# A minibinder against a Fido domain protein

An arginine on one of the target's helices stood out at this site, ringed in the starting model by both acidic and nonpolar side chains of a three-helix, 64-residue minibinder. The target was a Fido domain-containing protein from Eggerthellaceae. All structures and binding effects described here were computed, not measured.

Target sequence: MIIRGAEHLPPAANQVNQLMMQLVYEYNHDEGGDPFLREARFHVRFERVHPFEDGNGRTGRILVNRGLMRAGLAPVVILVEERAAYMDLLARSDYDGLAAMLRRLSEAETERMERFAEL

Starting binder: MEKDDLLDIIKLAIQEGEKHGGKAAFKIAKKVVDEYKKDNPPTKKTKLYVANFIKNVIADEYFD

Modelled complex:
Amino acid sequence: MIIRGAEHLPPAANQVNQLMMQLVYEYNHDEGGDPFLREARFHVRFERVHPFEDGNGRTGRILVNRGLMRAGLAPVVILVEERAAYMDLLARSDYDGLAAMLRRLSEAETERMERFAEL
Amino acid sequence: MEKDDLLDIIKLAIQEGEKHGGKAAFKIAKKVVDEYKKDNPPTKKTKLYVANFIKNVIADEYFD
């Protein structure tokens, strides 16, 4: 192990900050045009970095919904019956699968809201 | 709105997570709502989005 100067910092702490800054940069420069895929890639990577001791899942899901709402899309909730599939998508780093789940859930919510607004 | 504040939100989450653990989520959710309202005047749609977002944050407390 090579120590440079007095900065034998915990590699995890410094690495987390650098990874999160890089992740935000890539998110803000995503040119693919698919907001659900952008959120899915961000969410999987966010959870892999695991920046907090606790609350990573909850915070990550809050950030997904932030991104959806800013894109004009309905926020989603991962209901109990979908939790196993959601966790499997995260474990497999399945960006396309998670994007499809987010799209399905958001579009279902949009449909419910449109019917409510027509009343 | 002038810019995407995502980096600032994540920096806040990291700082609060070190101090408060899982309680940081509600502080982050409040910041998200405040940010959203600055760019999105209240309409039927935006009020429903905010209401559903808040409901989901509360319900998600029982996810983990």

That arginine was target Arg66. A script made changes to the binder, building each variant on the best design so far, called the parent.

## The helices and their flanking loops

The first variant, Y36A, L48V and F63L, came out far behind in the prediction. In the parent, binder Tyr36 (helix 2) had rested on target Met69, Leu48 (helix 3) on target Met113, and Phe63 (the tail) among target Arg61, Ile78, Arg83 and Tyr86. The variant could not be placed reliably, perhaps because every change removed nonpolar surface.

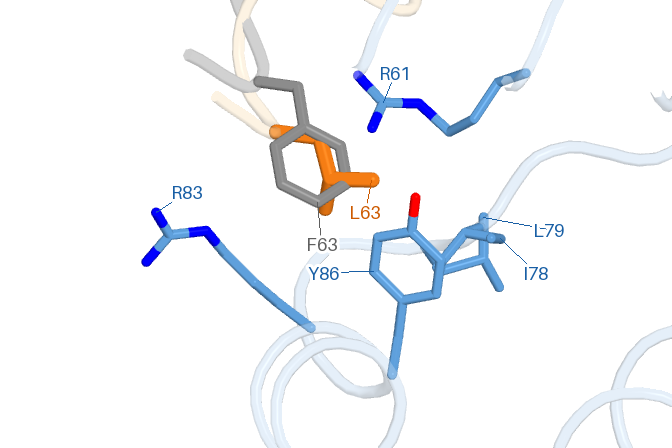
F63L beside target Arg61, Ile78, Arg83 and Tyr86, with the old side chain gray, the new one orange and target residues blue. The close-ups each come from a single predicted structure, whose polar contacts are dashed; only those that persist from model to model count as bonds in the text.

D5E, I14V and E35P also fell far behind, with no trustworthy placement. On helix 1, binder Asp5 had grazed target Arg66 and Ile14 had leaned on target Pro51 and Phe52. Binder Glu35 had paired with target Arg66 and Arg70, and proline there may have distorted helix 2.

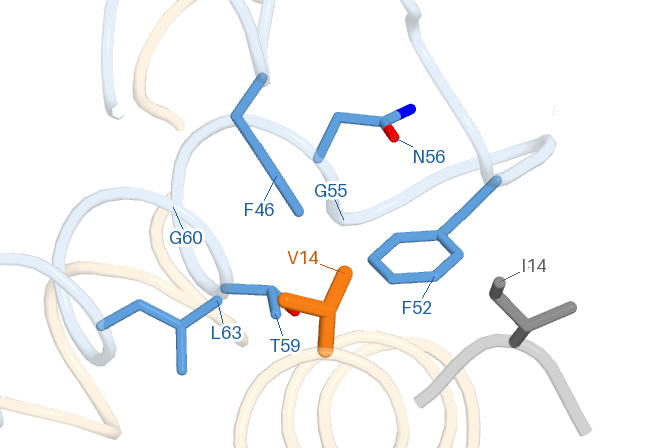
I14V near target Phe52, Thr59 and Leu63, with the variant laid onto the parent's pose.

H20S, G22H and N52A came out ahead in the prediction and became the parent. At the turn into helix 2, binder Ser20 hydrogen-bonded to target Asp54, where histidine had held no steady contact. Binder His22 covered target Asp54 and Gly55, and binder Lys19 and Gly21 gained backbone bonds to target Glu53 and Asp54. Fastening this target loop plausibly outweighed the hydrogen bond to target Glu109 that N52A removed from helix 3.

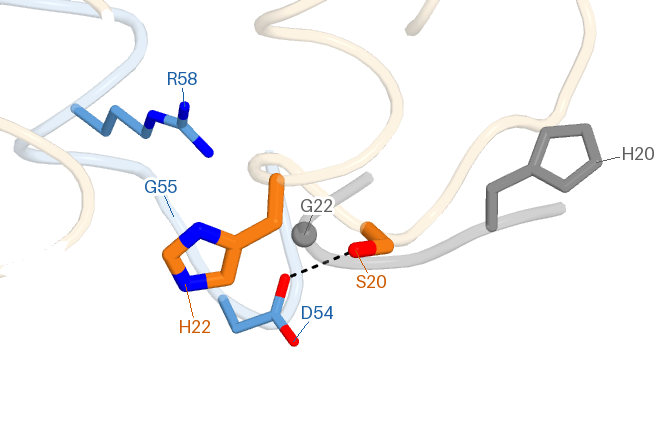
G22H and H20S with target Asp54, Gly55 and Arg58.

With Q15Y, L48F and A59I, the prediction stayed level and the parent remained. Binder Tyr15 settled against target Asn17, and Phe48 spread from target Met113 to Glu109 and Phe116. Binder Ile59 found no lasting partner, while Asp4 lost its salt bridge to target Arg66. The extra bulk brought no net benefit.

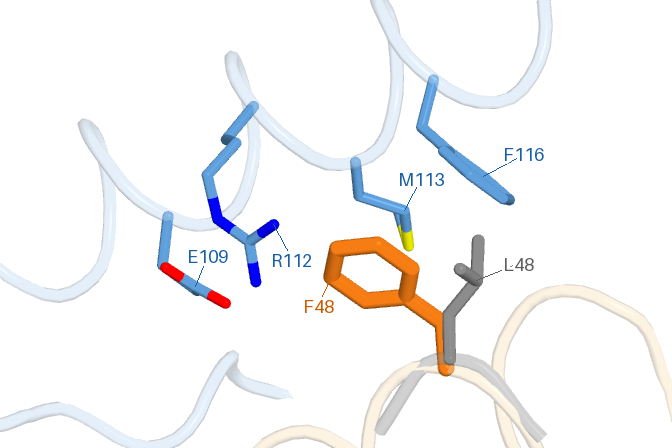
L48F beside target Glu109, Met113 and Phe116.

I9V, Q15H and E35A likewise finished level and were not kept. The shorter binder Val9 loosened its contact with target Arg66, and position 15 stayed peripheral. Alanine at 35 gave up the salt bridges to target Arg66 and Arg70, but binder Asp5 took them over, which may have compensated.

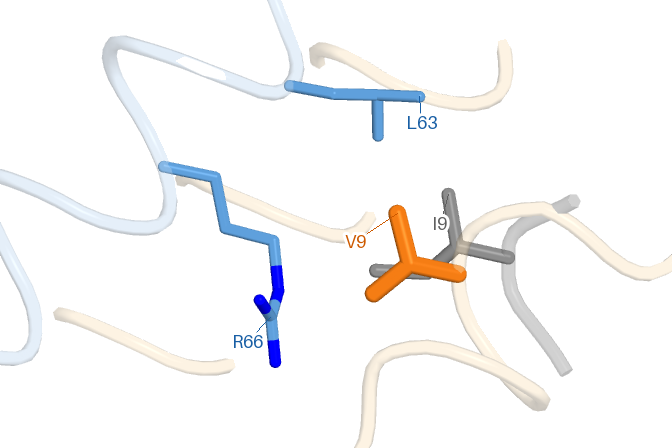
I9V near target Leu63 and Arg66.

## The tail and the central nonpolar patch

The prediction put E61D and Y62G ahead, and both were carried forward. Binder Glu61 had lain against target Arg58; the shorter Asp61 bonded to it through the backbone and formed a salt bridge with target Arg83, replacing a backbone bond from binder Tyr62. Binder His22 and Asp60 gained hydrogen bonds to target Arg58, and Phe63 to target Arg61. Glycine's flexibility may have let the tail settle among these arginines.

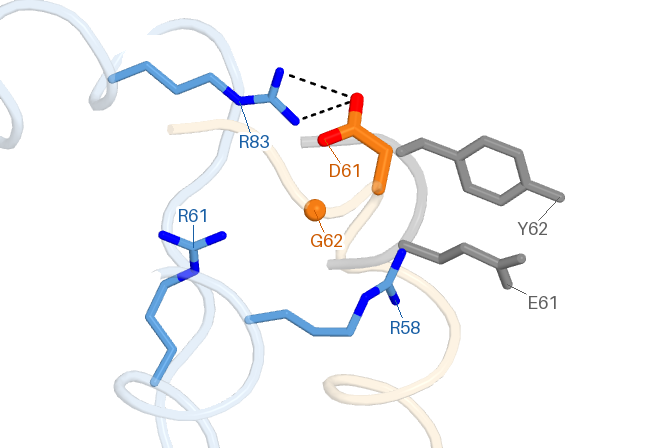
E61D and Y62G with target Arg58, Arg61 and Arg83.

L7I, I28F and F53Y landed far behind. Binder Ile7 kept target Val24 but lost Met21, and Phe28 lost the isoleucine's contact with target Thr59. Phe53, on binder helix 3, had sat against target Ile62, Asn65 and Met69, and tyrosine no longer engaged Ile62. Its hydroxyl may have suited this largely nonpolar patch poorly.

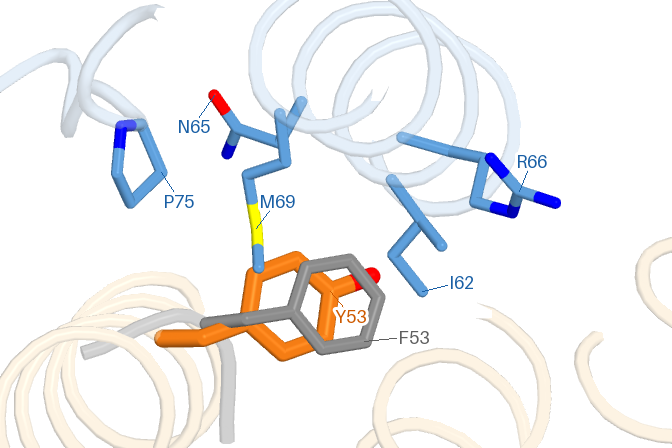
F53Y beside target Ile62, Asn65 and Met69.

A variant carrying L7Q, Y36V and F63Y drew level, leaving the parent in place. Binder Gln7 kept target Met21 but not Val24, and Val36 still reached target Met69. Binder Tyr63 lost target Ile78 but held the phenylalanine's other partners, suggesting that either ring could serve there.

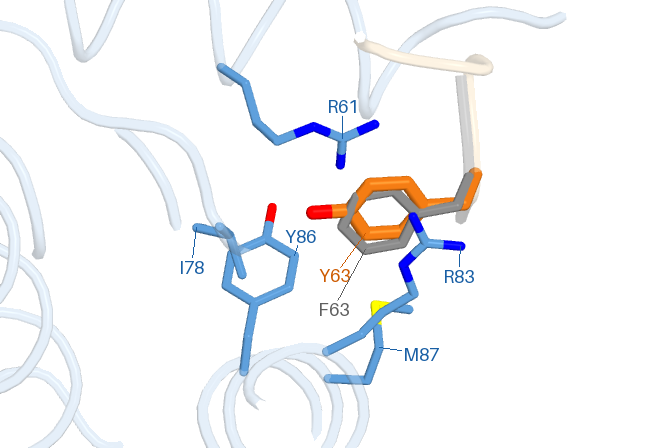
F63Y among target Arg61, Ile78, Arg83, Tyr86 and Met87.

K45E, N56K and F63I dropped far behind in the prediction. Binder Lys45 had touched target Leu119, Asn56 had hydrogen-bonded to the backbone of target Val76, and Phe63 had supplied the tail's ring. No dependable complex emerged, so the loss of the bond or the ring was only a plausible cause.

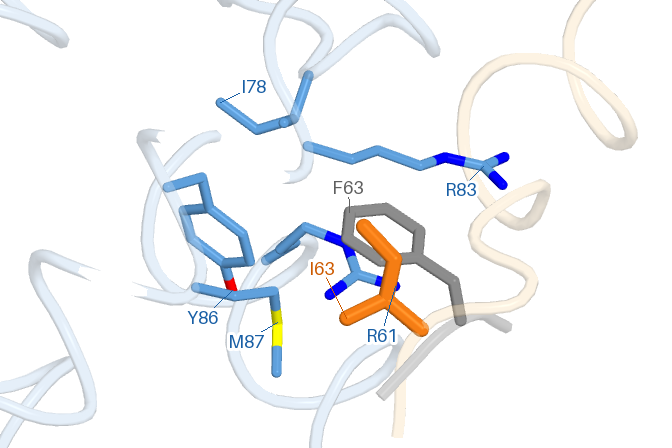
F63I near target Arg61, Ile78, Arg83 and Tyr86.

Combining I10A, K44L and F53L also left the design far behind. Binder Ile10 had pressed against target Met20 and Leu63, whereas alanine only skimmed the surface. Binder Leu44 met target Ala117 as lysine had, but Leu53 lost target Ile62. The smaller residues at 10 and 53 probably left gaps.

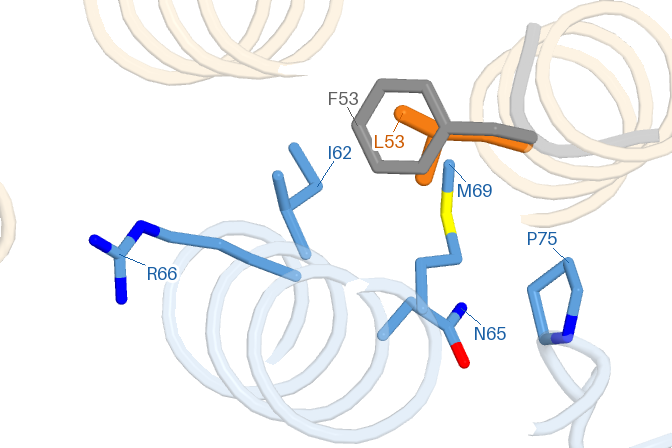
F53L beside target Ile62, Asn65 and Met69.

## Helix 2 and the turn before it

V32I, E35D and Y36F moved ahead in the prediction and formed the next parent. Binder Ile32 stayed against target Arg66 and Phe36 against target Met69, while the shorter Asp35 gave up the salt bridges to target Arg66 and Arg70. Elsewhere, binder Asp5 paired with target Arg70, Ile10 reached target Val24, and Gly21 bonded to target Thr59. The changed residues' own contacts did not explain the gain, which may have reflected better overall seating.

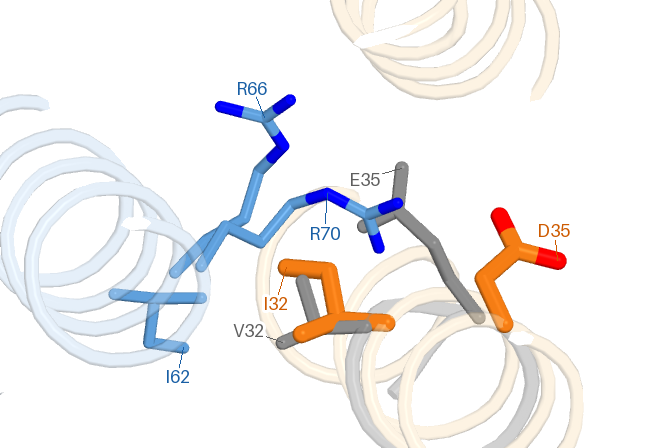
E35D and V32I with target Ile62, Arg66 and Arg70.

G21T, L48P and G62A came out behind. Binder Gly21 had made backbone hydrogen bonds to target Asp54 and Thr59; threonine merely rested against Asp54, and binder Lys19 lost its backbone bond to target Glu53. A side chain may have crowded this close approach. Binder Pro48 still met target Met113, though it could have strained helix 3, and Ala62 made no stable contact.

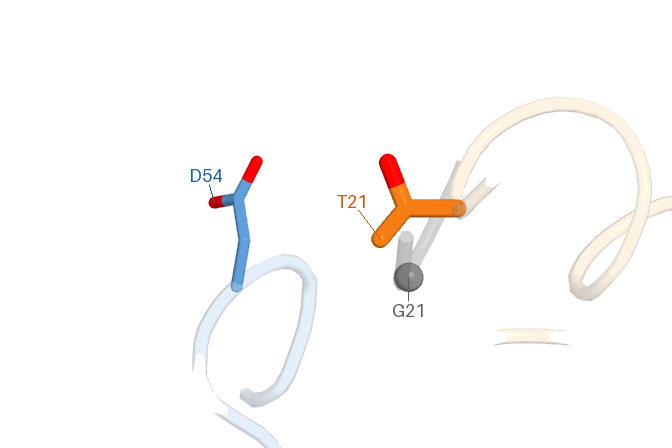
G21T at target Asp54, with the old binder laid onto the new pose.

The parent also stayed when D5Q, H22Q and D35E finished behind it. Neutral Gln5 on the binder lost the salt bridges to target Arg66 and Arg70, although Glu35 regained them. Binder Gln22 kept the hydrogen bond to target Arg58 but no longer covered target Asp54, so the histidine ring may have mattered.

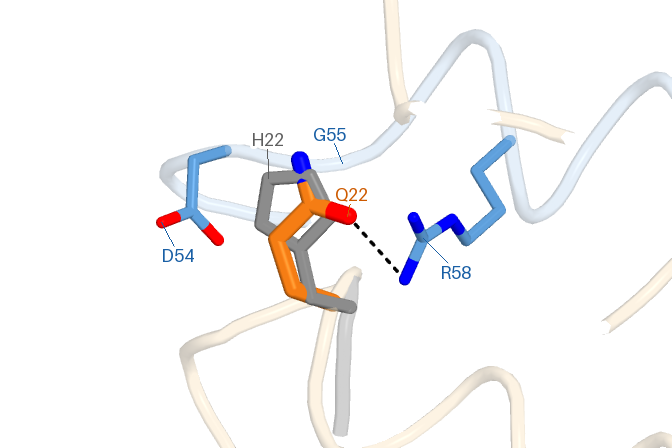
H22Q beside target Asp54, Gly55 and Arg58.

Together, G21T, I28F and D61E came out far behind in the prediction. Threonine again cost binder position 21 its backbone bonds. Binder Phe28 traded target Leu63 for Thr59, and Glu61 lay on target Arg58 without the aspartate's salt bridge to target Arg83. Weakening both turn and tail could explain the large drop.

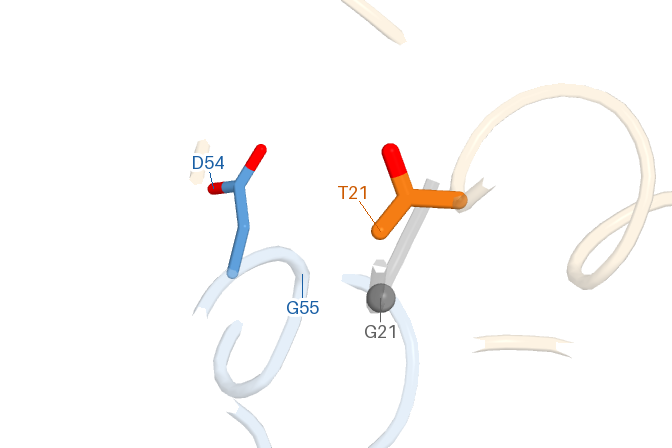
G21T at target Asp54 and Gly55, with the old binder laid onto the new pose.

## Helices 1 and 3 and the outer charges

L7I, D39A and D64Q ended level with the parent and were set aside. Binder Ile7 only brushed target Val24, and Ala39 lost the salt bridge to target Arg70. Binder Asp64 had bonded to the backbone of target Gly57 but sat near the like-charged target Glu47; glutamine lay against target Met87 instead. Relief of that repulsion may have offset the losses.

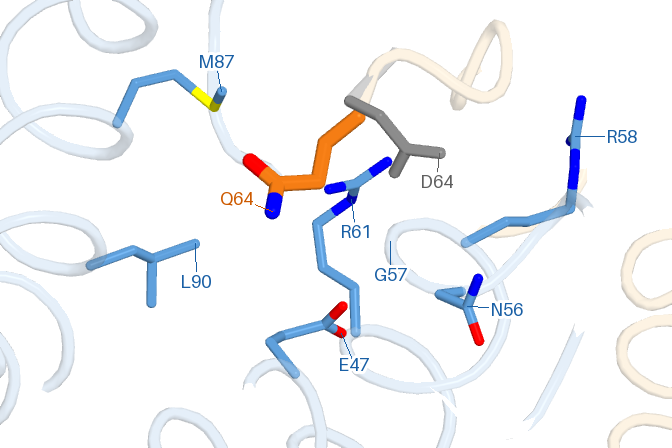
D64Q near target Glu47, Gly57 and Met87.

The prediction placed L7A, L48K and A52E far behind. Binder Ala7 had little reach toward target Met21 and Val24, while Lys48 still lay on target Met113. Binder Ala52 had sat against target Pro75; glutamate paired with target Arg112 but also approached target Glu109, probably unfavorably. Bonds from the binder's turn to target Glu53 and Asp54 disappeared too.

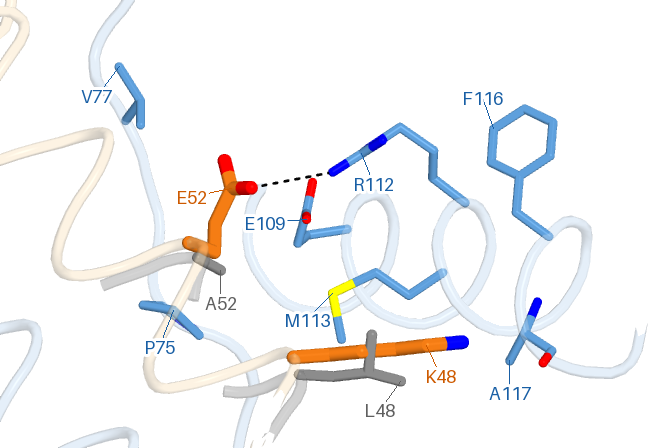
A52E and L48K with target Pro75, Glu109, Arg112 and Met113.

L7E, F53T and G62T came out far behind as well. Binder Glu7 kept only target Met21, Thr62 had no steady partner, and Thr53 scarcely reached target Ile62 and Met69. Binder Tyr49 also lost its hold on target Gly72. Threonine was probably too small to fill the ring's place.

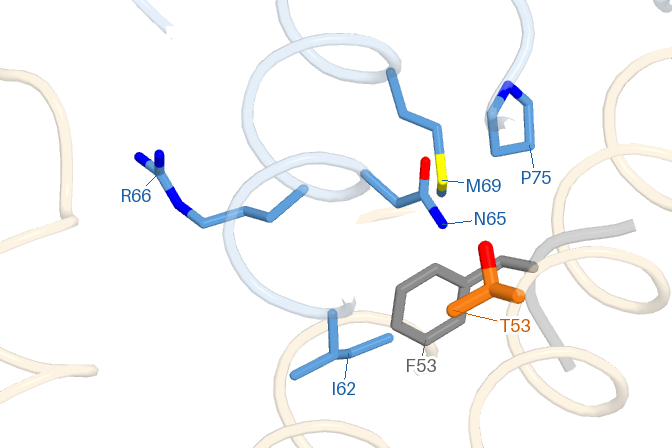
F53T beside target Ile62, Asn65 and Met69.

## The whole interface

The best design carried H20S, G22H, V32I, E35D, Y36F, N52A, E61D and Y62G. It came out far ahead of the start in the prediction, with a confidently modelled interface.

Final binder: MEKDDLLDIIKLAIQEGEKSGHKAAFKIAKKIVDDFKKDNPPTKKTKLYVAAFIKNVIADDGFD

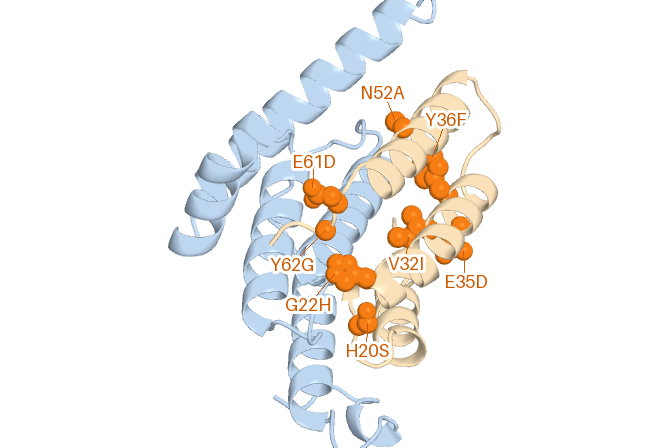
The final complex, with the target pale blue, the binder pale orange and side chains that differ from the start as orange spheres.

No change was tested alone, so the preferences were inferred from combinations. The predictions favored a nonpolar center, with binder Phe53 against target Ile62 and Met69, Ile10 against target Met20 and Leu63, and isoleucine at binder positions 28 and 32. Binder Leu6 and Tyr49 made broad contacts but were never varied. The tail appeared to need an aromatic ring at 63, either phenylalanine or tyrosine.

Around that center, the predictions favored binder Ser20, Gly21 and His22 against the loop at target Asp54, Asp61 facing target Arg83 with glycine beside it at 62, and Asp5 near target Arg66 and Arg70. Salt bridges from binder positions 35 and 39 seemed dispensable. They disfavored variants that replaced binder Phe53, shrank Ile10, or put threonine at 21, phenylalanine at 28, glutamate at 52, an aliphatic residue at 63 or proline in a helix.